Biochemist: The target is the DUF211 domain-containing protein from Micrarchaeota archaeon, and the binder is a nanobody.
Target sequence: MTTIRRLVLDVMIPLNVPSSELALKLSKLTGVDGVDLLVTEVEHRIEKAKITMEGENINLDAVRTLLDKTGASLQGVDRITCGKRVVG
Starting nanobody, our first template: QVQLVESGGGLVQAGGSLRLSCVVSGSTFNFLLAGWYRQAPGKQRELVAAITGRGSTDYVDSVKGRFTISKDNAKKTVYLQMNSLKPEDTADYFCNLIFADKGLGNVWGQGTQVTVSS

In silico complex, binder last:
């Protein structure tokens, strides 16, 4: 089965939201194996971050829902990688 | 009310080409991710090609070098150019867009049938 295996996301994170906590929550999403979060800019009360997600089957809707729930904002998708699941 | 209208499917001999179009109506052409999916009889729908609103593309291995996904912002259209078609490419093809506007969300087209005869 062909799935989304990696995403590079452009995200704005409010400063009152710990970025490490957000990364952990994202890593727990079904189909996600790992999350790397790089803060690229800090201004006013937000951080701009590049979030790289890798996994067997990443659901972008679930990612956006989690980001919205935490107060973060998905600005765009810089890169996508597709592929077959290893187990199939 | 947003609609995606696929077209360009049909019957084609192996080795032939088709270009699928997915036209967006009722909204701006501002999306996070667009994809072409296909579903063969008795199979689950699977991703074939994807393009982000920022222009990054990727493909499943079985279509790399044969299929090209692209977009035309002025025409509000996502394309799938399908070359060197094989019988195993026979399926219903669906476009999917995840819009940047949360109120529009995730939208699917109705599908267009591609049949590749040997």
């Amino acid at each position: 089965m062909t799935t989304i295996r990696r995403l590079v996301l452009d995200v704005m994170i409010p400063l009152n939201v710990p970025s490490s906590e957000l990364a952990l929550k994202l890593s727990k999403l079904t189909g996600v194996d790992g999350v790397d979060l790089l803060v690229t800019e800090v201004e006013h009360r937000i951080e701009k971050a590049k979030i790289t997600m890798e996994g067997e089957n990443i659901n972008l809707d679930a990612v956006r829902t989690l980001l919205d729930k935490t107060g973060a904002s998905l600005q765009g998708v810089d890169r996508i990688t597709c592929g077959k699941r290893v187990v199939g | 009310q947003v609609q995606l209208v696929e077209s360009g499917g049909g019957l084609v001999q192996a080795g032939g080409s088709l270009r699928l179009s997915c036209v967006v109506s009722g909204s701006t052409f501002n999306f996070l991710l667009a994809g072409w999916y296909r579903q063969a009889p008795g199979k689950q729908r699977e991703l074939v090609a994807a393009i982000t609103g920022r222009g990054s593309t990727d493909y499943v291995d079985s279509v790399k070098g044969r299929f090209t996904i692209s977009k035309d912002n002025a025409k509000k259209t996502v394309y799938l150019q399908m070359n060197s078609l094989k019988p195993e490419d026979t399926a219903d093809y669906f476009c999917n867009l995840i819009f940047a506007d949360k109120g529009l969300g995730n939208v699917w087209g109705q599908g267009t049938q591609v049949t590749v005869s040997s």
Structures and binding outcomes alike are computed here, not measured at the bench. Numbering runs sequentially along each chain as shown.

Biochemist: Start in CDR2 with D58I. In the template, the binder's D58 packs against T81 and C82 of the target, and its side chain hydrogen-bonds to the backbone of C82. Explain how D58I changes binding to the target.

Structural biologist: It is predicted to erode binding, and by a large margin, so the template stays as it is. The model doesn't settle on a reliable placement for this mutant, so there are no new contacts to interpret. A plausible reason is that isoleucine's side chain cannot hydrogen-bond, which leaves the C82 backbone without its partner.

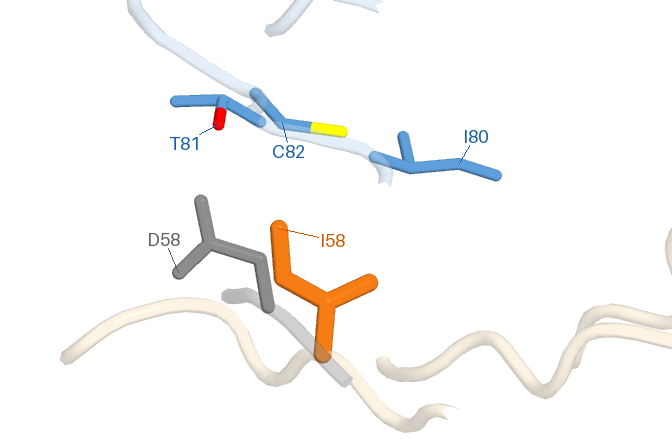
D58I, with the old side chain in gray, the new one in orange and target residues I80, T81 and C82 in blue. The close-ups each come from a single predicted structure, whose polar contacts are dashed; only those that persist from model to model count as bonds in the text.

Biochemist: Next, T52F, also in CDR2. T52 hydrogen-bonds through its side chain to the backbone of the target's V77 and packs on V77 and I80. Estimate whether T52F improves, impairs or maintains binding.

Structural biologist: It likely impairs binding, and the predicted loss is again large. The template is unchanged. This mutant has no trustworthy modelled pose either. Phenylalanine is much bigger than threonine and has no hydroxyl, so I would infer that it both crowds the site and gives up the hydrogen bond, though the model can't separate the two.

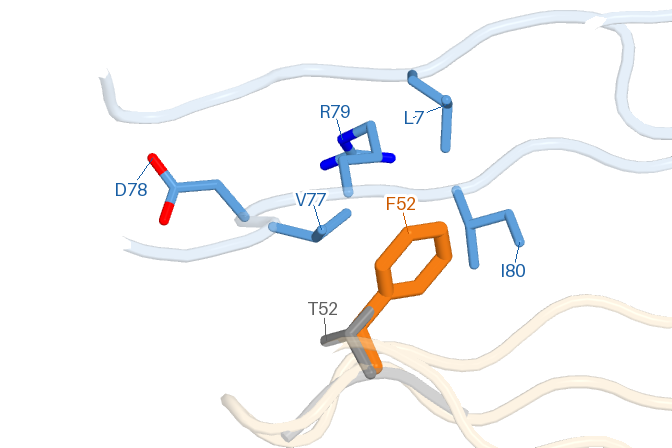
T52F, laid onto the earlier design's pose, with target residues L7, V77, D78, R79 and I80.

Biochemist: Over to CDR1 and L33Y. L33 is a greasy contact for L60 and I80 on the target. Is L33Y likely to be harmful to binding?

Structural biologist: No, it is likely neutral, so L33 stays in the template. In the model, Y33 keeps L60 and I80 and adds I4. Elsewhere, L47 picks up T2 and R54 gains a hydrogen bond to the backbone of Q75, but R54 loses its packing on D78 and N106 loses its hydrogen bond to D61. The likely reading is that gains and losses roughly cancel. Tyrosine's ring is still hydrophobic enough for this patch.

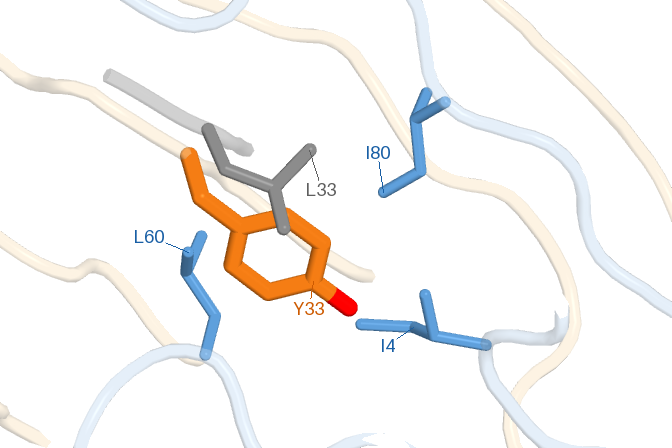
L33Y, with target residues I4, L60 and I80.

Biochemist: Now CDR3, with A100M. A100 is a small side chain that makes only marginal contact with the target's R64. What would you expect if A100M were applied to the binder and then tested against the target?

Structural biologist: Expect stronger binding, probably; the prediction is a plain improvement. M100 therefore enters the template, and later substitutions are made on top of it. In the model, M100 packs on Q75, and its backbone hydrogen-bonds to R64. L32, over in CDR1, also gains packing on G76 and V77. The probable reason is size: methionine is long enough to cover surface that alanine leaves bare.

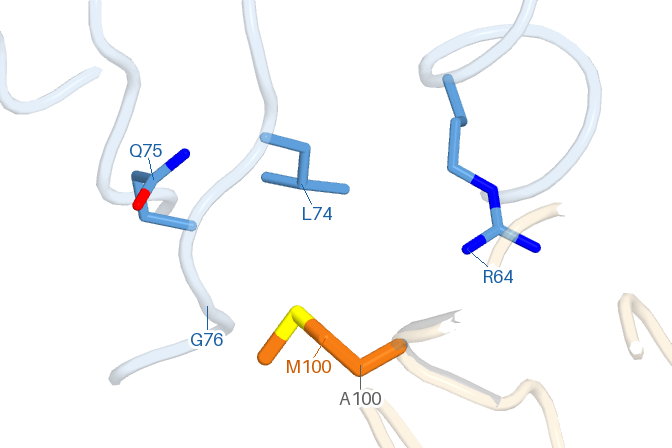
A100M, with target residues R64, L74, Q75 and G76.

Biochemist: Its neighbor is next: F99L. The listed contact for F99 is a hydrogen bond from its backbone to R64. Is the F99L variant a poorer binder of the target than the running best?

Structural biologist: Yes, it is predicted to be a poorer binder, so F99 stays. Yet L99 makes the same backbone hydrogen bond to R64, so the contacts don't explain the drop. The substitution does remove an aromatic ring, but what that ring contributes isn't visible here.

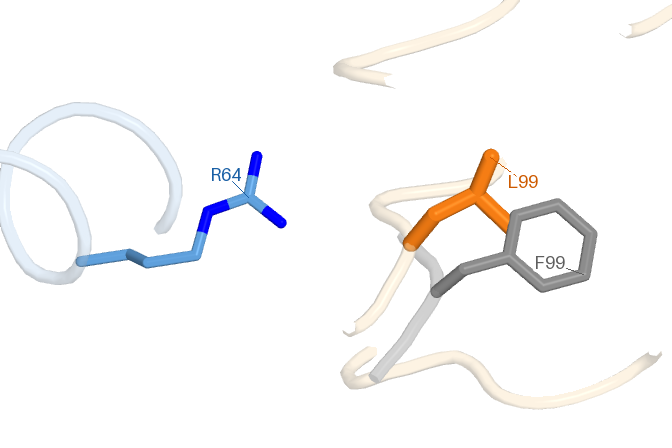
F99L, with target residue R64.

Biochemist: Back to position 52, with T52V. Valine is close to threonine in size, so this mostly asks about the hydroxyl that bonds to the V77 backbone. Is the T52V variant worse at binding than the running best?

Structural biologist: Yes, it is predicted to be worse, though not as drastically as T52F was. T52 stays. V52 still packs on V77 and I80, but the hydrogen bond to V77 is gone, and S56 also loses its hydrogen bond to the backbone of I80. With shape and packing largely kept, the missing polar contact is the likeliest cause.

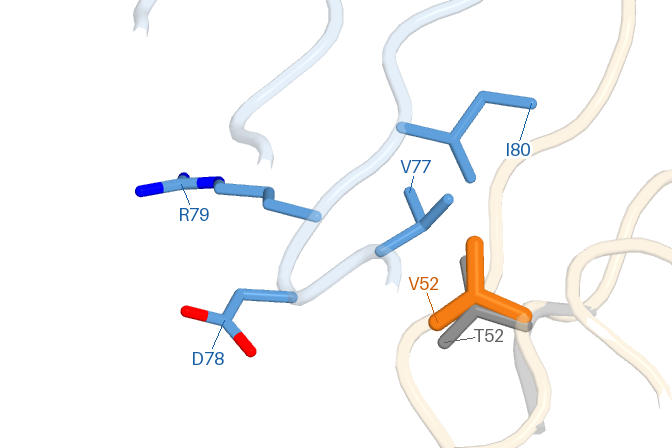
T52V, with target residues V77, D78, R79 and I80.

Biochemist: Y59F, still in CDR2, also removes just a hydroxyl. Y59 has only a glancing contact with C82. Explain how Y59F changes binding to the target.

Structural biologist: It is predicted to leave binding about as it is, and the template keeps Y59. F59 has no steady contact with the target at all. The side chain was contributing little to the interface, so there was probably little to lose.

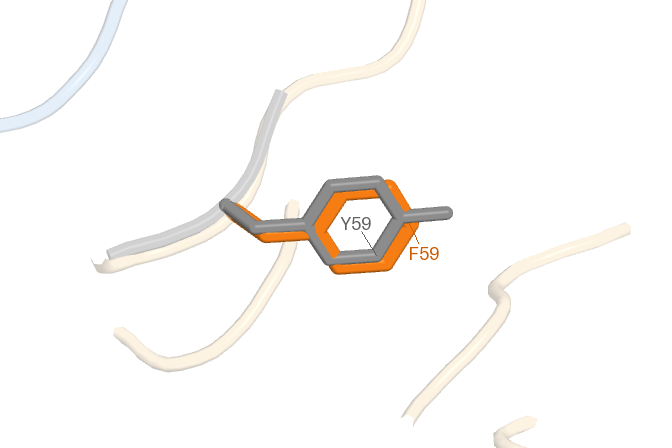
Y59F, where no target residue lies close enough to be drawn.

Biochemist: Position 52 again, this time T52I: a greasy side chain, a little larger than valine. T52 still has its V77 hydrogen bond and its packing on V77 and I80. Estimate whether T52I improves, impairs or maintains binding.

Structural biologist: It likely impairs binding, a plain predicted loss, and T52 remains. I52 packs on V77, D78 and I80, so it touches more of the target than before. E46 also gains a hydrogen bond to T2, and L47 gains packing on T2. Against that, the V77 hydrogen bond disappears, R54 no longer packs on D10 or G76, and S56 loses its bond to the I80 backbone. As with valine, extra grease doesn't seem to make up for lost polar contacts.

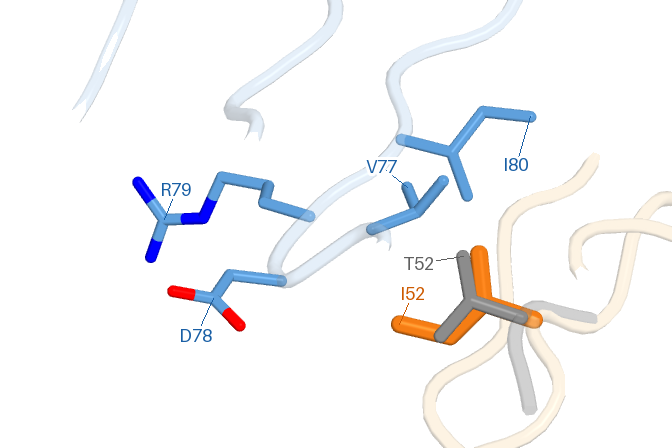
T52I, with target residues V77, D78, R79 and I80.

Biochemist: D58I deserves a second look now that the template carries M100. D58 still packs on T81 and C82 and bonds to the C82 backbone. Is D58I likely to be harmful in this background?

Structural biologist: Yes, likely harmful, and the predicted loss is large here too. D58 stays. This time there is a pose to read: I58 packs on I80 and C82, but the hydrogen bond to C82 is gone. S56 gains one to the backbone of D78, while L32 and R54 each lose packing on G76, and A50 loses I80. That fits the earlier inference that a side chain unable to hydrogen-bond is a poor replacement here.

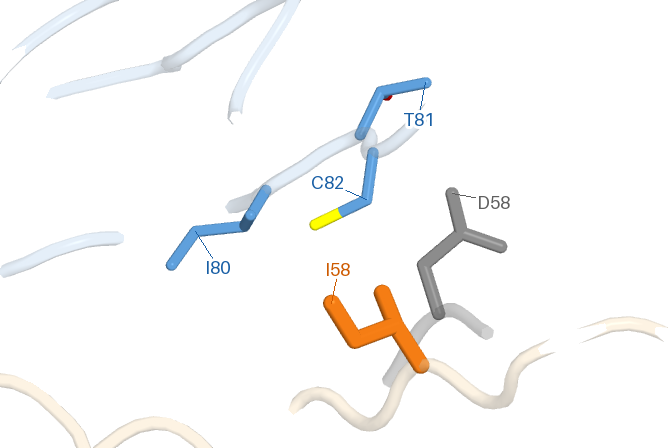
D58I in the M100 background, with target residues I80, T81 and C82.

Biochemist: In CDR3, I98Y. I98 packs on the target's L60 and nothing else. What would you expect if I98Y were applied to the binder and then tested against the target?

Structural biologist: Expect stronger binding, probably, by a plain margin. The template now carries both M100 and Y98. Y98 keeps L60, adds packing on D61 and R64, and hydrogen-bonds to D61. N106 gives up its own hydrogen bond to D61, so that interaction is partly an exchange. The likely benefit is that tyrosine pairs a broad ring with a polar group, which suits a spot where a greasy residue sits beside charged ones.

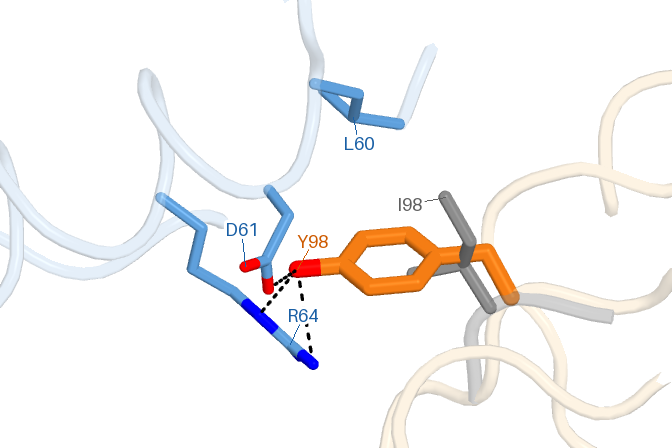
I98Y, with target residues L60, D61 and R64.

Biochemist: One more at position 52: T52R, long and positively charged, in place of the threonine that bonds to V77 and packs on V77 and I80. Is the T52R variant a poorer binder of the target than the running best?

Structural biologist: Yes, a much poorer binder, by prediction, so T52 holds its place. The model gives no dependable pose, so any new contacts are unknown. Arginine is far larger than threonine and brings a charge to a spot lined partly by hydrophobic V77 and I80, which is probably a poor match.

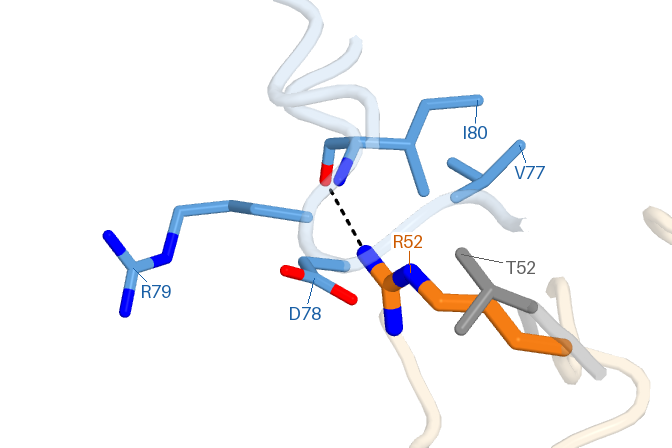
T52R, with target residues V77, D78, R79 and I80.

Biochemist: L32N, in CDR1. L32 packs on R64, L74 and G76 of the target. Is the L32N variant worse at binding than the running best?

Structural biologist: Yes, and the predicted loss is large. L32 stays. N32 has only slight contact with L74 and V77. Y98 gains a hydrogen bond to the backbone of L60, and M100 now packs on R64 and L74, but Y98 and K102 lose their packing on R64, and F99 loses its backbone hydrogen bond there. Asparagine is polar and shorter, so it likely can't replace leucine's hydrophobic cover.

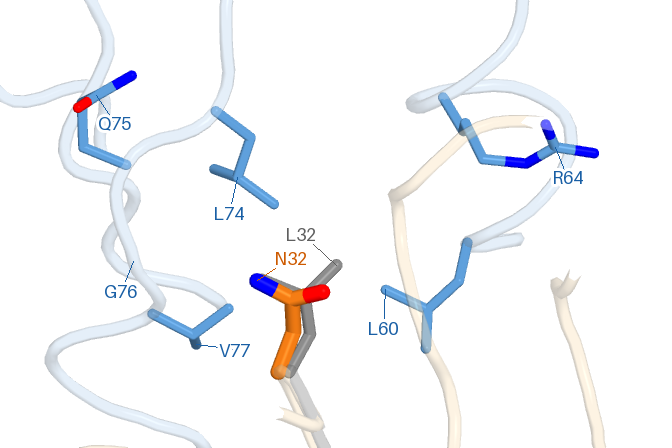
L32N, with target residues L60, R64, L74, Q75, G76 and V77.

Biochemist: In CDR2, S56E puts a negative charge where S56 packs on the target's R79. Explain how S56E changes binding to the target.

Structural biologist: The prediction is that binding stays about the same, and S56 is kept. E56 packs on D78 instead of R79. Glutamate beside an aspartate is not an obviously favorable pairing, which may be why the longer side chain brings no gain.

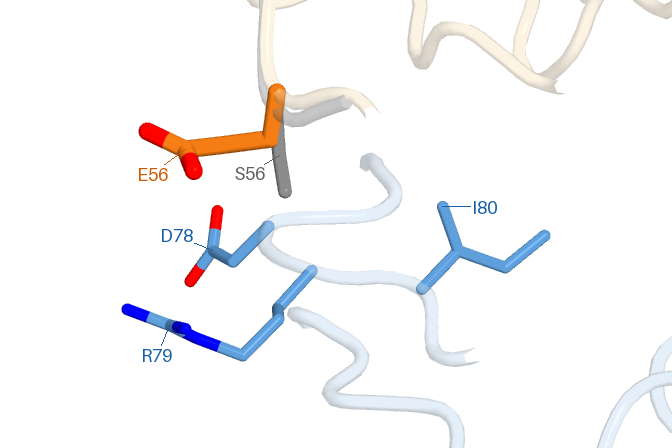
S56E, with target residues D78, R79 and I80.

Biochemist: D101S, in CDR3, removes a charge. D101 only grazes R64. Estimate whether D101S improves, impairs or maintains binding.

Structural biologist: It likely maintains binding, so D101 stays. S101 grazes R64 just as lightly. The aspartate was probably too loosely engaged for its charge to count for much.

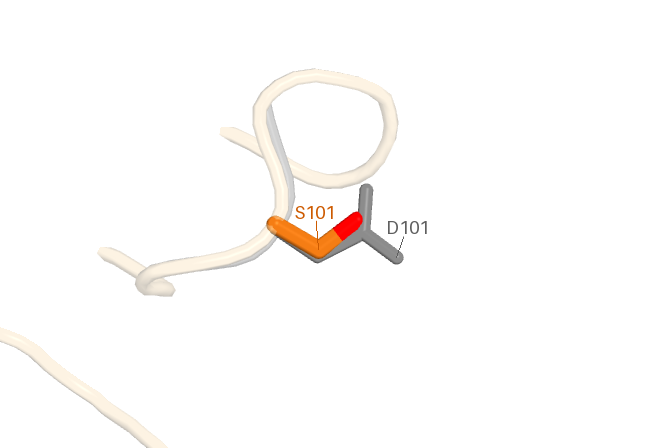
D101S, where no target residue lies close enough to be drawn.

Biochemist: Now Y98W, swapping one large aromatic for another. Y98 packs on L60, D61 and R64 and hydrogen-bonds to D61. Is Y98W likely to be harmful to binding?

Structural biologist: Yes, likely harmful, and Y98 stays. W98 packs on the same three residues but loses the hydrogen bond to D61. T52 gains packing on R79, while L32 loses its packing on R64. Since the ring contacts survive, the lost hydrogen bond is a reasonable suspect, perhaps along with the L32 change.

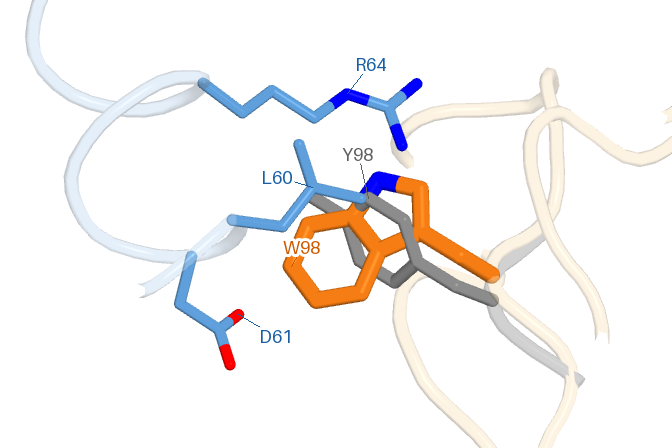
Y98W, with target residues L60, D61 and R64.

Biochemist: And F99L once more, now with Y98 alongside. F99 still offers its backbone hydrogen bond to R64. What would you expect if F99L were applied to this template and then tested?

Structural biologist: Expect weaker binding, likely, as in the earlier background. F99 stays. The backbone hydrogen bond to R64 again survives, so the listed contacts still don't account for the loss.

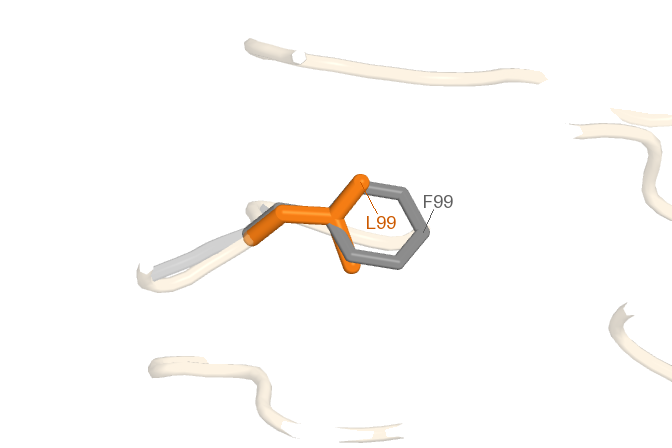
F99L in the Y98 background, where no target residue lies close enough to be drawn.

Biochemist: So which design finishes as the overall best?

Structural biologist: The starting nanobody with A100M + I98Y, predicted to bind far better than it did at the outset.
Final nanobody: QVQLVESGGGLVQAGGSLRLSCVVSGSTFNFLLAGWYRQAPGKQRELVAAITGRGSTDYVDSVKGRFTISKDNAKKTVYLQMNSLKPEDTADYFCNLYFMDKGLGNVWGQGTQVTVSS

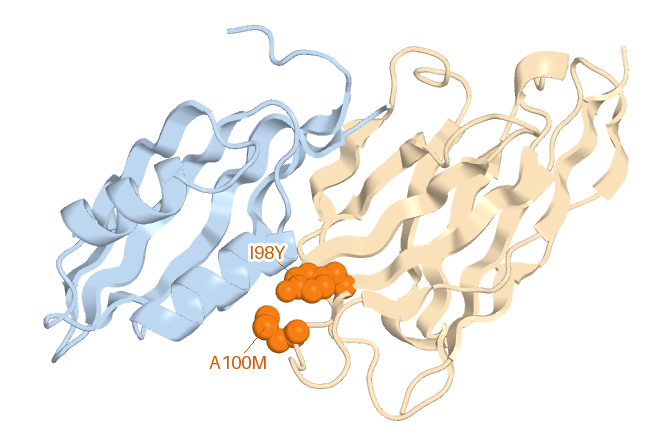
The whole final complex, with the target in pale blue, the binder in pale orange and the side chains that differ from the start as orange spheres.

Biochemist: What does this target want from a binder, then?

Structural biologist: The predictions favor a mix of greasy cover and well-placed polar groups. At position 32, they favor a hydrophobic side chain such as leucine over R64, L74 and G76, and asparagine fares badly. Position 33 accepts leucine or tyrosine against L60 and I80. Position 52 wants a small side chain that can hydrogen-bond to the V77 backbone: valine and isoleucine lose that bond, and phenylalanine and arginine do worse still. Position 58 wants aspartate's hydrogen bond to the C82 backbone, and isoleucine fails there in both backgrounds.

Biochemist: And in CDR3?

Structural biologist: Position 98 favors tyrosine, which covers L60, D61 and R64 and also bonds to D61; isoleucine and tryptophan both rank lower. Position 100 favors methionine's reach over alanine. Position 99 favors phenylalanine over leucine, for reasons the contacts don't show. Positions 56, 59 and 101 look tolerant of the single changes tried. R54, with salt bridges to D10 and D78, and K102, with one to D68, put positive charge against negative in the final model. Neither was varied, so their importance is an inference, but keeping them seems prudent. What to avoid is trading a buried hydrogen bond for grease, or putting bulk at position 52.